# Editing an antibody Fv against the phage T7 inhibitor of dGTPase

The target was the inhibitor of dGTPase from Escherichia phage T7.

Target sequence: MGRLYSGNLAAFKAATNKLFQLDLAVIYDDWYDAYTRKDCIRLRIEDRSGNLIDTSTFYHHDEDVLFNMCTDWLNHMYDQLKDWK

Starting Fv, numbered sequentially along each chain: VH: QVQLVQSGAEVKKPGASVKVSCKGSGYTFNLDIIHWVRQAPGQRLEWIGEIDAERGKTYYNQKFKGRVTLTVDISASTAYMELSSLRSEDTAVYYCARVKWDDDEDEVEEVWGQGTLVTVSS VL: DVVMTQSPLSLPVTPGEPASISCRSSQSLQDSDGYNYLNWYLQKPGQSPQLLIYGASIRASGVPDRFSGSGSGTDFTLKISRVEAEDVGVYYCMQFIQRPVTFGQGTKVEIK

This is the structural model for those sequences.
Amino acid sequence: MGRLYSGNLAAFKAATNKLFQLDLAVIYDDWYDAYTRKDCIRLRIEDRSGNLIDTSTFYHHDEDVLFNMCTDWLNHMYDQLKDWK
Amino acid sequence: QVQLVQSGAEVKKPGASVKVSCKGSGYTFNLDIIHWVRQAPGQRLEWIGEIDAERGKTYYNQKFKGRVTLTVDISASTAYMELSSLRSEDTAVYYCARVKWDDDEDEVEEVWGQGTLVTVSS
Amino acid sequence: DVVMTQSPLSLPVTPGEPASISCRSSQSLQDSDGYNYLNWYLQKPGQSPQLLIYGASIRASGVPDRFSGSGSGTDFTLKISRVEAEDVGVYYCMQFIQRPVTFGQGTKVEIK
Repeated sequence: MGRLYSGNLAAFKAATNKLFQLDLAVIYDDWYDAYTRKDCIRLRIEDRSGNLIDTSTFYHHDEDVLFNMCTDWLNHMYDQLKDWK
Repeated sequence: QVQLVQSGAEVKKPGASVKVSCKGSGYTFNLDIIHWVRQAPGQRLEWIGEIDAERGKTYYNQKFKGRVTLTVDISASTAYMELSSLRSEDTAVYYCARVKWDDDEDEVEEVWGQGTLVTVSS
Repeated sequence: DVVMTQSPLSLPVTPGEPASISCRSSQSLQDSDGYNYLNWYLQKPGQSPQLLIYGASIRASGVPDRFSGSGSGTDFTLKISRVEAEDVGVYYCMQFIQRPVTFGQGTKVEIK
């Protein structure tokens, strides 16, 4: 498992910032699963009142791919939610 | 071959704390990921949390938020679960379990401790 | 939290007969690669739980081939092709696709 320290993490953080600009919080949880040897990330998007807007969980052997999966989902959610007014 | 030996039974009063130890033994033992699970009399198994010693991560069941602390002493090959502010509902057998992928056998290795009865009575 | 529901809760059997235990989850236990985050455990009387099946269908080391697991997504089944006296105890399914990890109610298998 390689160490993340630049590109993929930066893109992930940028995607979370776009949701913050919509007044939404991104809650991040992660763990490692020994049965599959995958890294796991759960993302929750909540509004100001703490209501769950949407959630998704991603599993992958490669941390870079895992963060890309998360980033893609967050960007998709931003695109759907930016016009919600 | 690999074993998890837990500390002995405990009797506690409400409001006290308990710290259960889970010591691993075996030729090449690492703690890896230690899960803690309890079972109240006649009830289903209930997950308390996990500690990933290598990654320095803990994850707790929100049901126990603020009352449980999981730690490890890597040099002693021992994991600990501390539960505070005990209530009678915390009476249960507490188990530790270690889960590891065995690269040599290309399969999972899962070992459970023998359980520790914690009785909380007024 | 993911709710795990087992059926039946009590299963008396005659030795040599097959047994089947159902487990349902309140949401899918399957990831994008198709892996099912579902384990089966046996807790024999007076003992700690022991892993029987992981990933819905993979037998743990040392588990007899009379035990088999199947299913995907939200519906899973554990089968014992010919129950033996040593198979008595409580069987649990467990999901670990997300935290908290949750278990079914248990199915008590006993000899008539």

All structures, and every gain, loss or retention of binding, were computed rather than measured.

## 1. Heavy I34V

Heavy I34V, in CDR-H1, left predicted binding essentially unchanged. Neither isoleucine nor valine made a lasting contact with the target, so the missing methyl group took nothing directly from the interface. Heavy R55 picked up packing and a hydrogen bond at target M1, to no evident advantage. The starting design remained the template.

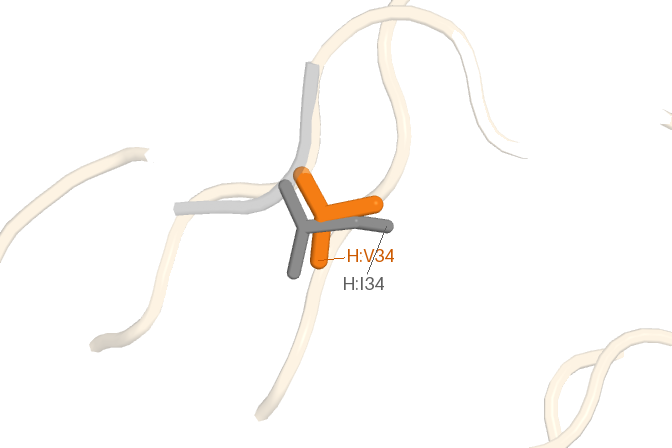
Heavy I34V, with the old side chain gray and the new one orange; target residues, blue in close-ups, are too distant to appear here. These views use one predicted model apiece and draw its polar contacts as dashes; a bond that most other predictions lack is treated as absent in the text.

## 2. Heavy W101Q

In CDR-H3, heavy W101Q was predicted to be strongly deleterious. The tryptophan had rested against target Y35 and R37, and with glutamine the Fv could no longer be placed reliably on the target. A broad aromatic face suits both a tyrosine ring and the flat guanidinium of an arginine, and a flexible amide probably could not supply that surface. The template kept its tryptophan.

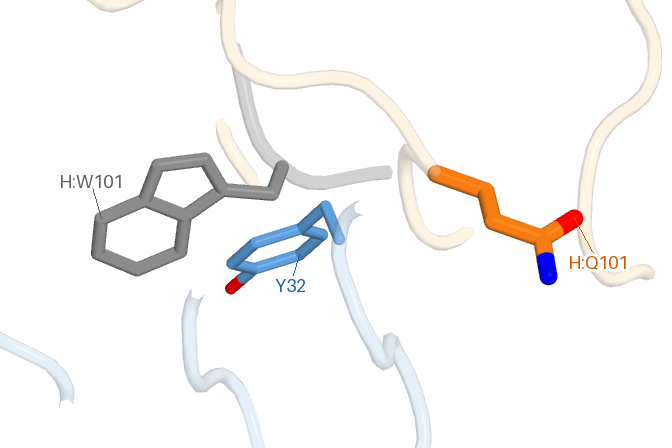
Heavy W101Q with target Y32, the old binder superimposed on the new pose.

## 3. Light Y37Q

Predicted binding was reduced by light Y37Q, in CDR-L1, and the edit was dropped. The tyrosine had lain against target T36 and Y59, whereas glutamine reached only T36. The hydrogen bond from heavy Y59 to target D29 also disappeared. The ring seemed to serve as a bridge across this patch, one that the narrower glutamine could not complete.

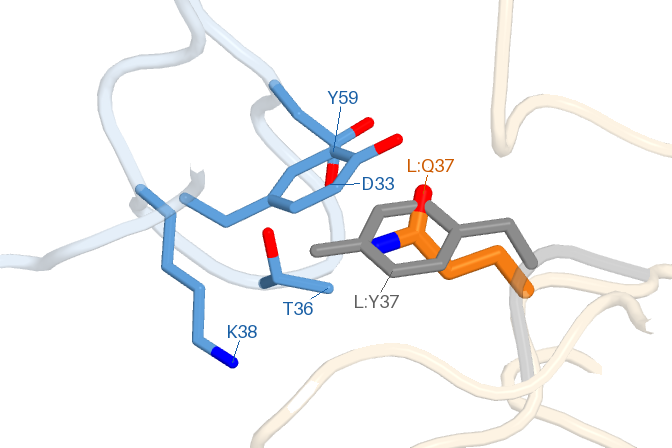
Light Y37Q among target D33, T36, K38 and Y59.

## 4. Light Q98Y

The CDR-L3 edit light Q98Y was predicted to be neutral. Glutamine had only grazed target W31, R42 and Y59, while tyrosine settled against target T57. Heavy R55 gained a salt bridge to target D39, but hydrogen bonds were lost between heavy Y59 and target D29 and between the light R99 backbone and target R42. These gains and losses may have cancelled, and the template stood.

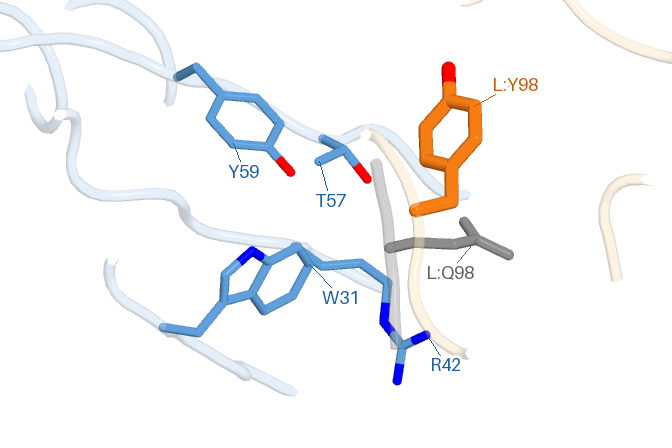
Light Q98Y beside target W31, R42, T57 and Y59.

## 5. Heavy W101K

Heavy W101K was computed to be highly unfavorable and was discarded. Without the tryptophan against target Y35 and R37, the model gave no dependable pose from which to read new contacts. Lysine might have been repelled by target R37, but uncharged glutamine had also fared very badly, so loss of the aromatic ring was the simpler explanation for both.

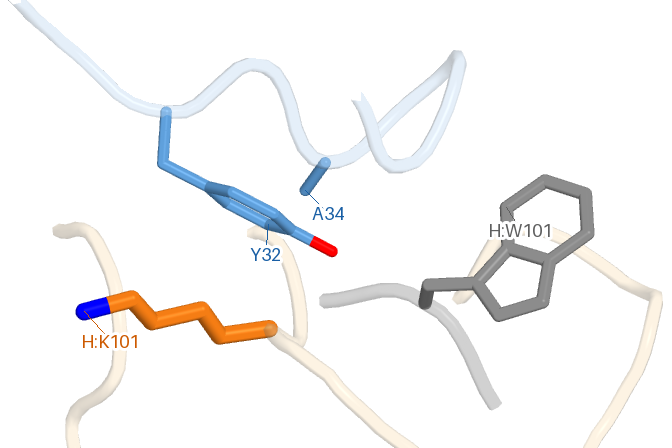
Heavy W101K with target Y32 and A34, the old binder overlaid on the new pose.

## 6. Light Y37H

With light Y37H, predicted binding was slightly reduced. Histidine held on to target Y59 but gave up target T36. Elsewhere, heavy Y59 traded target D29 for hydrogen bonds to the backbone of target D30 and W31, heavy I33 left target Y32, and heavy D106 paired with target R37. The penalty was milder than for glutamine, perhaps because a small aromatic ring partly stood in for the larger one. Tyrosine stayed in the template.

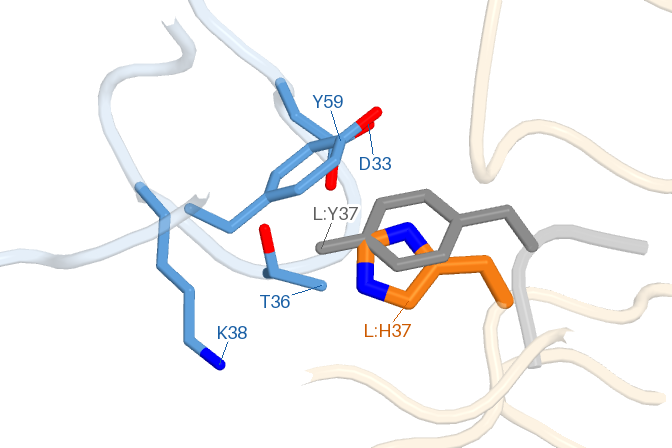
Light Y37H, shown with target D33, T36, K38 and Y59.

## 7. Heavy Y59N

Heavy Y59N, in CDR-H2, was predicted to be neutral and was not adopted. The tyrosine had hydrogen-bonded to target D29 and R42 and leaned on target D29 and W31. Asparagine replaced all this with a hydrogen bond to the target D30 backbone. Its neighbors may have compensated, since heavy R55 formed salt bridges with target D30 and D39, and heavy E54 made a main-chain hydrogen bond with target M1. Even a well-connected side chain could thus be replaceable.

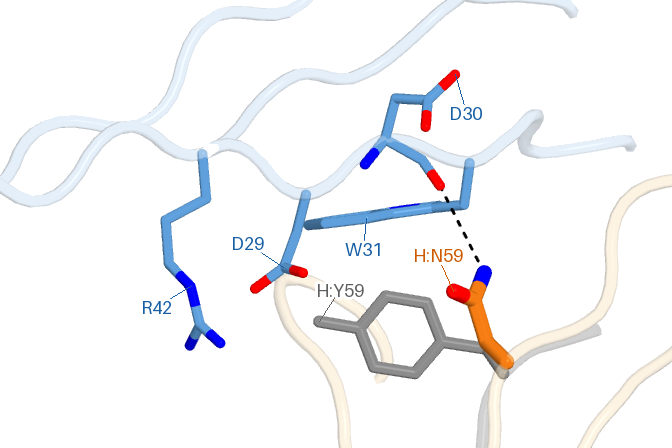
Heavy Y59N near target D29, D30, W31 and R42.

## 8. Light Y37L

Light Y37L was computed to be unfavorable, so the template was retained. Leucine preserved the packing with target Y59 but not with target T36. Light Y35 also lost target T36, and heavy Y59 lost target W31, although light S32 gained a hydrogen bond to the target Y59 backbone. Leucine kept the same partner as histidine yet fared worse, suggesting that a flat ring or a polar group mattered beyond simple hydrophobicity.

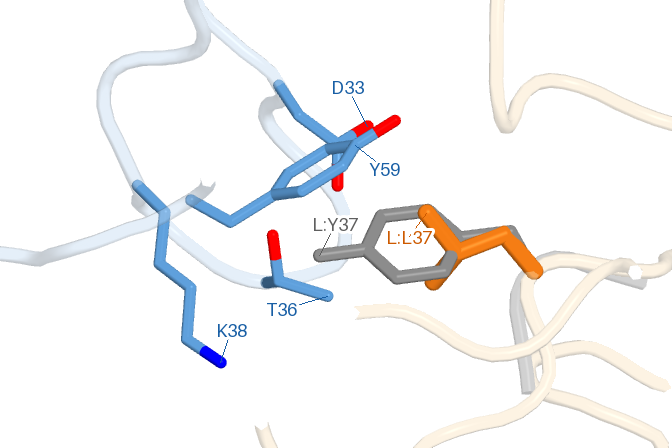
Light Y37L and the nearby target residues D33, T36, K38 and Y59.

## 9. Heavy E54K

Predicted binding was unchanged by heavy E54K, a charge reversal in CDR-H2. Neither glutamate nor lysine engaged the target consistently, which was probably why the sign of the charge mattered so little, even in a loop that met target aspartates. The edit was left out.

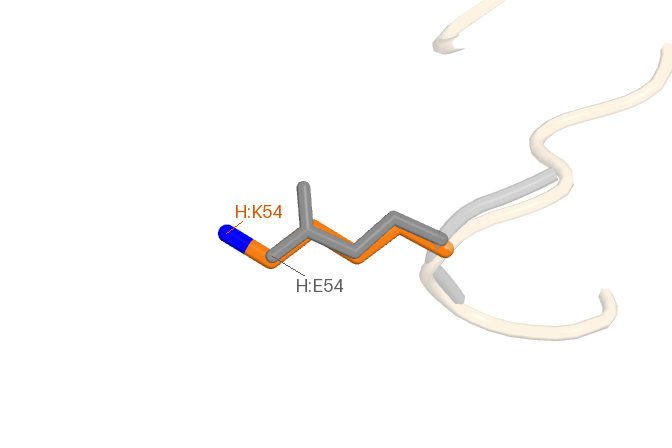
Heavy E54K, with no target residue near enough to be drawn.

## 10. Light F96H

Light F96H, in CDR-L3, improved predicted binding. Phenylalanine had sat against target D33 and Y35; histidine kept the packing with Y35 and made a hydrogen bond to D33. A phenyl ring has little to offer a carboxylate, whereas imidazole can donate a hydrogen bond while still presenting a flat face, and that better match was the likely source of the gain. Light Y37 also came against target D33, and light Q98 hydrogen-bonded to target T57. This variant became the template.

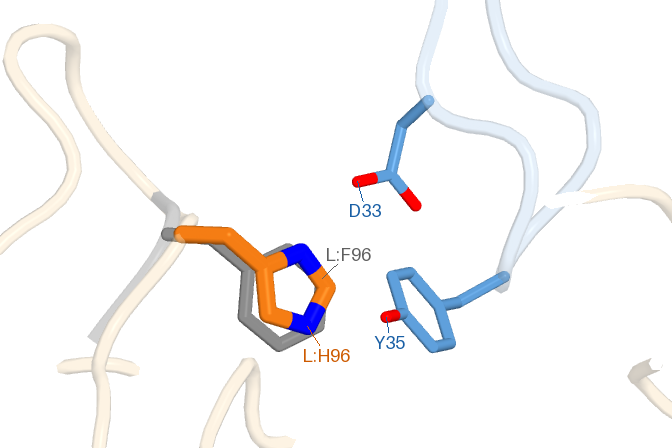
Light F96H next to target D33 and Y35.

## 11. Heavy D106Q

The CDR-H3 edit heavy D106Q was predicted to be neutral. Aspartate and glutamine each only brushed target R37, so the charge apparently contributed little. Heavy R55 shifted from target Y32 to a salt bridge with target D39, heavy Y59 met target D30, and heavy W101 lost target Y35, with no clear net effect. The template did not change.

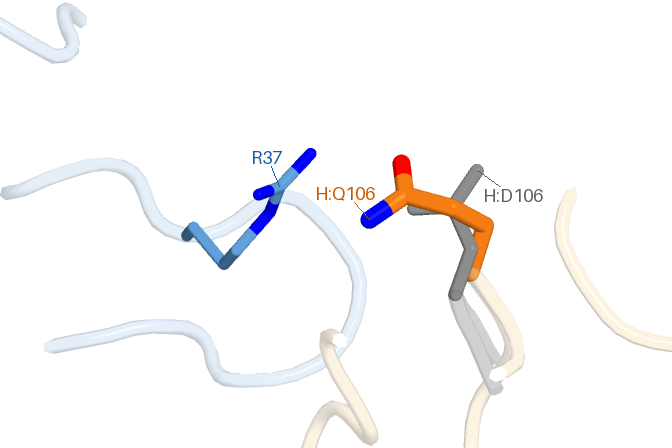
Heavy D106Q alongside target R37.

## 12. Light D31L

Predicted binding was sharply reduced by light D31L, in CDR-L1. Aspartate had formed a salt bridge with target K38 and packed against target Y59, and leucine kept only the packing. Light Y37 also lost target D33, heavy Y59 moved from target D29 to D30, and heavy D106 paired with target R37. The likeliest cause was the exchange of a carboxylate for a hydrocarbon beside the lysine, a loss that neighboring light D33 apparently could not cover. The edit was rejected.

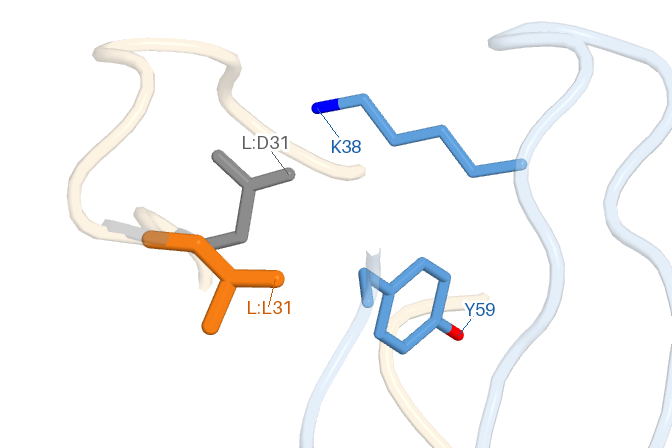
Light D31L with target K38 and Y59.

## 13. Light Y37E

Light Y37E was predicted to be deleterious and was set aside. In this template the tyrosine spanned target D33, T36 and Y59. Glutamate packed only against T36 and brought its negative charge close to target D33. Light D31 lost target Y59, light Y54 lost target Y35, and heavy Y59 swapped its hydrogen bond to target D29 for packing with D30. Repulsion may have contributed, but every replacement tried here shared an inability to cover target T36 and Y59 together.

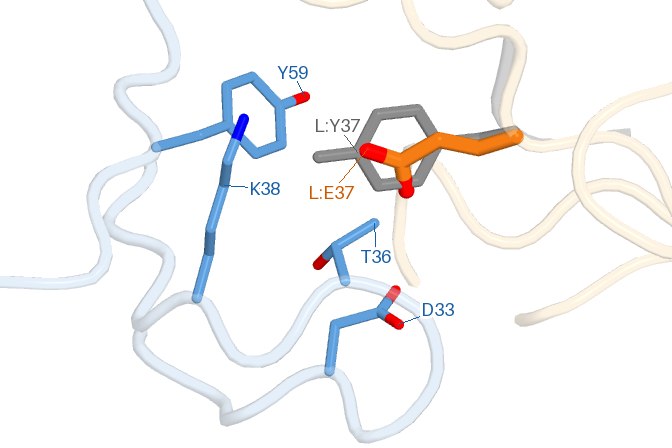
Light Y37E amid target D33, T36, K38 and Y59.

## 14. Heavy D106W

Heavy D106W left predicted binding about where it was. Tryptophan lay against target R37, which the aspartate had scarcely reached, but heavy W101 lost target Y35 and light Q98 lost its hydrogen bond to target T57. With an acid, an amide and a large aromatic all faring alike, this position looked peripheral. The template kept aspartate.

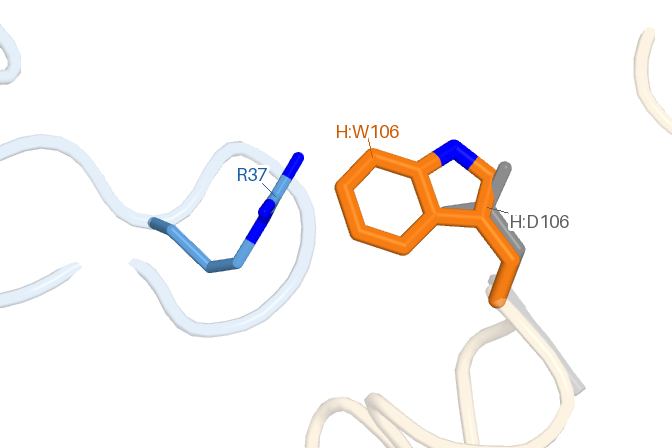
Heavy D106W beside target R37.

## 15. Light N39F

In CDR-L1, light N39F was computed to be very unfavorable. Asparagine had both touched target Y35 and hydrogen-bonded to it, while phenylalanine offered packing alone. Contacts were also lost between heavy V99 and target A34, light D31 and target Y59, and light Y37 and target D33. The bulky ring probably deprived target Y35 of a polar partner and crowded its pocket, loosening the surrounding fit. The edit was not carried forward.

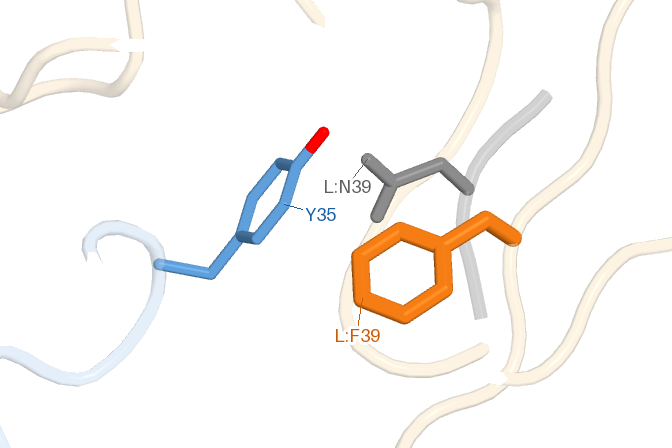
Light N39F with target Y35.

## 16. Heavy W101Y

Heavy W101Y was predicted to be slightly beneficial. Tyrosine remained against target R37 but gave up the tryptophan's contact with target Y35, and heavy K57 gained packing with target D30. Taken with the glutamine and lysine variants, this suggested that the important feature was an aromatic ring beside the arginine. The contacts did not clearly explain tyrosine's small advantage. The edit joined light F96H in the template.

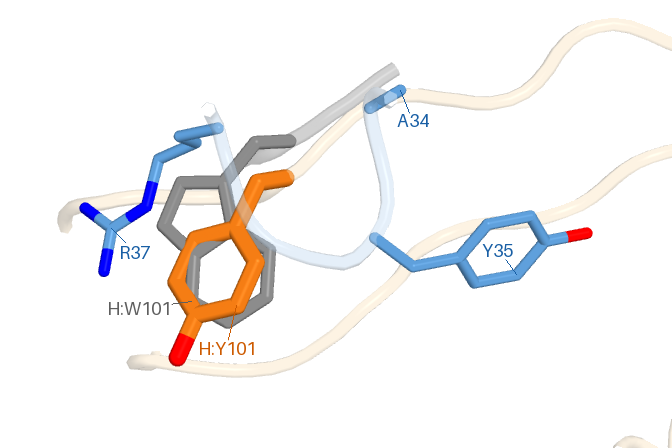
Heavy W101Y near target A34, Y35 and R37.

## 17. Heavy R55L

With heavy R55L, in CDR-H2, predicted binding was effectively unchanged. Arginine had rested on target Y32 and formed a salt bridge with target D39, whereas leucine found no stable partner; heavy K57 also lost its packing with target D30. The arginine's contacts had come and gone across earlier variants, as might be expected of a mobile side chain contributing little. The template was left as it was.

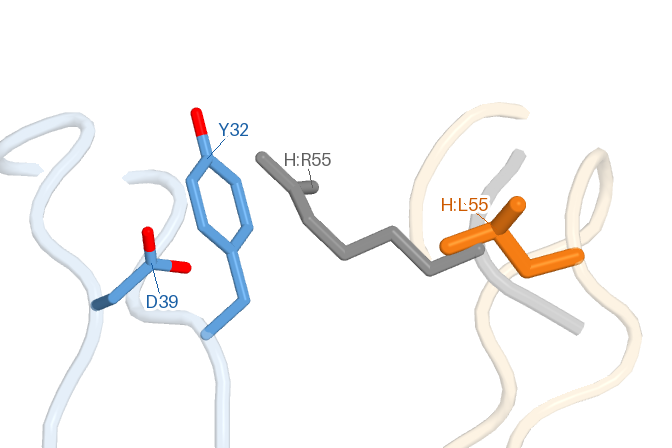
Heavy R55L, shown with target Y32 and D39.

## 18. Light I97F

Predicted binding was slightly improved by light I97F, in CDR-L3. Like isoleucine, phenylalanine packed against target Y59 and hydrogen-bonded to it through the backbone, but the ring also reached target T57. The light H96 backbone gained a hydrogen bond to target Y59, and light Q98 closed against target T57. The larger side chain seemed to seat the loop a little more snugly on this strand, and the edit entered the template.

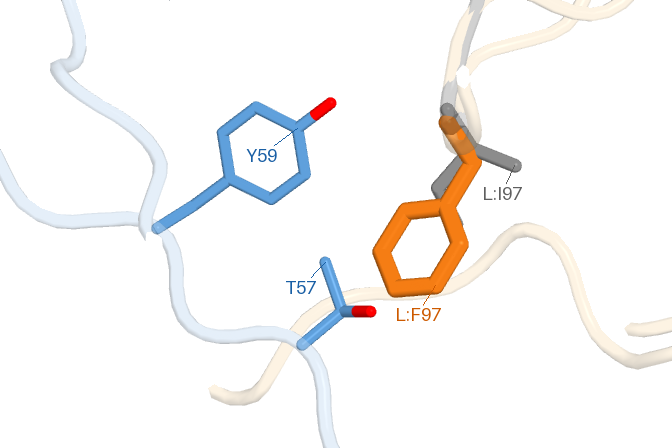
Light I97F next to target T57 and Y59.

## 19. Light H96R

Light H96R was predicted to be neutral. Arginine turned the hydrogen bond with target D33 into a salt bridge, preserving the packing with target Y35 and the backbone hydrogen bond to target Y59. Heavy Y59 moved from target D29 to D30, where heavy K57 lost its packing. Target D33 appeared to need a polar donor, with no clear extra return from a full positive charge. Histidine stayed in the template.

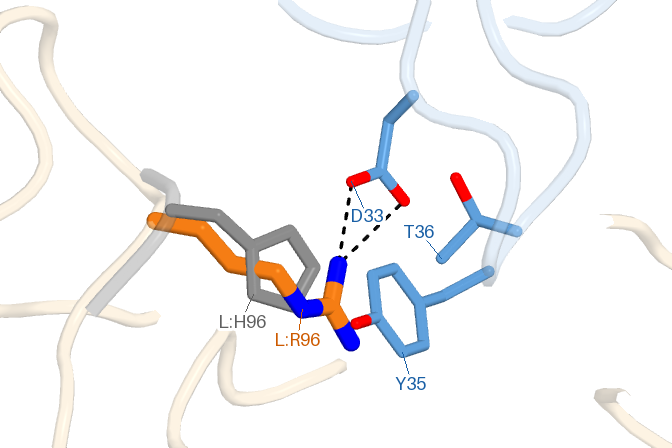
Light H96R among target D33, Y35 and T36.

## The final design and what the predictions favored

The best design combined heavy W101Y with light F96H/I97F. Its predicted binding was greatly improved over the start, and its interface was modelled with confidence.

Final Fv: VH: QVQLVQSGAEVKKPGASVKVSCKGSGYTFNLDIIHWVRQAPGQRLEWIGEIDAERGKTYYNQKFKGRVTLTVDISASTAYMELSSLRSEDTAVYYCARVKYDDDEDEVEEVWGQGTLVTVSS VL: DVVMTQSPLSLPVTPGEPASISCRSSQSLQDSDGYNYLNWYLQKPGQSPQLLIYGASIRASGVPDRFSGSGSGTDFTLKISRVEAEDVGVYYCMQHFQRPVTFGQGTKVEIK

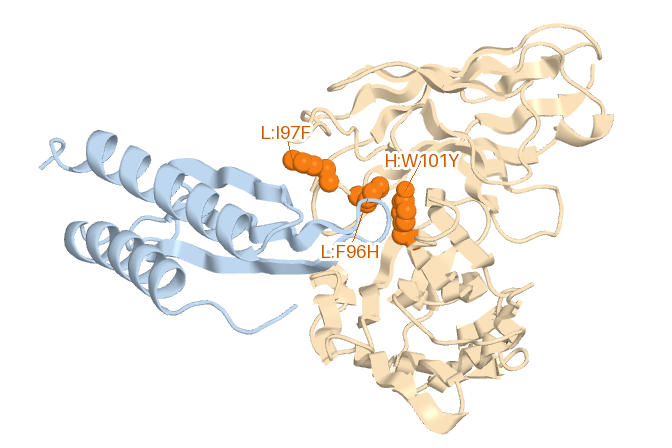
The whole final complex, with the target pale blue, the binder pale orange and the side chains that differ from the start as orange spheres.

The modelled interface centered on the target stretch from D33 to K38. Target Y35 sat among heavy V99 and V108 and light Y54 and H96, with hydrogen bonds to heavy E110 and light N39 and Y41. Most of that pocket was never edited, but at light 39 the predictions strongly favored small, polar asparagine over phenylalanine.

Around the pocket, they favored a suitable partner for each target charge: an aromatic ring at heavy 101 for target R37, with tyrosine slightly ahead of tryptophan; aspartate at light 31 for target K38; and histidine or arginine at light 96 for target D33. Near target Y59 they favored broad rings, with tyrosine at light 37 reaching across to target T36 and, more modestly, phenylalanine at light 97 reaching target T57.

The edits tried at heavy 34, 54, 55, 59 and 106 and at light 98 made little predicted difference, even when they rearranged contacts. The predictions argued most strongly against removing the ring at heavy 101, making light 31 hydrophobic or putting a bulky nonpolar group at light 39, and less strongly against a smaller or acidic side chain at light 37.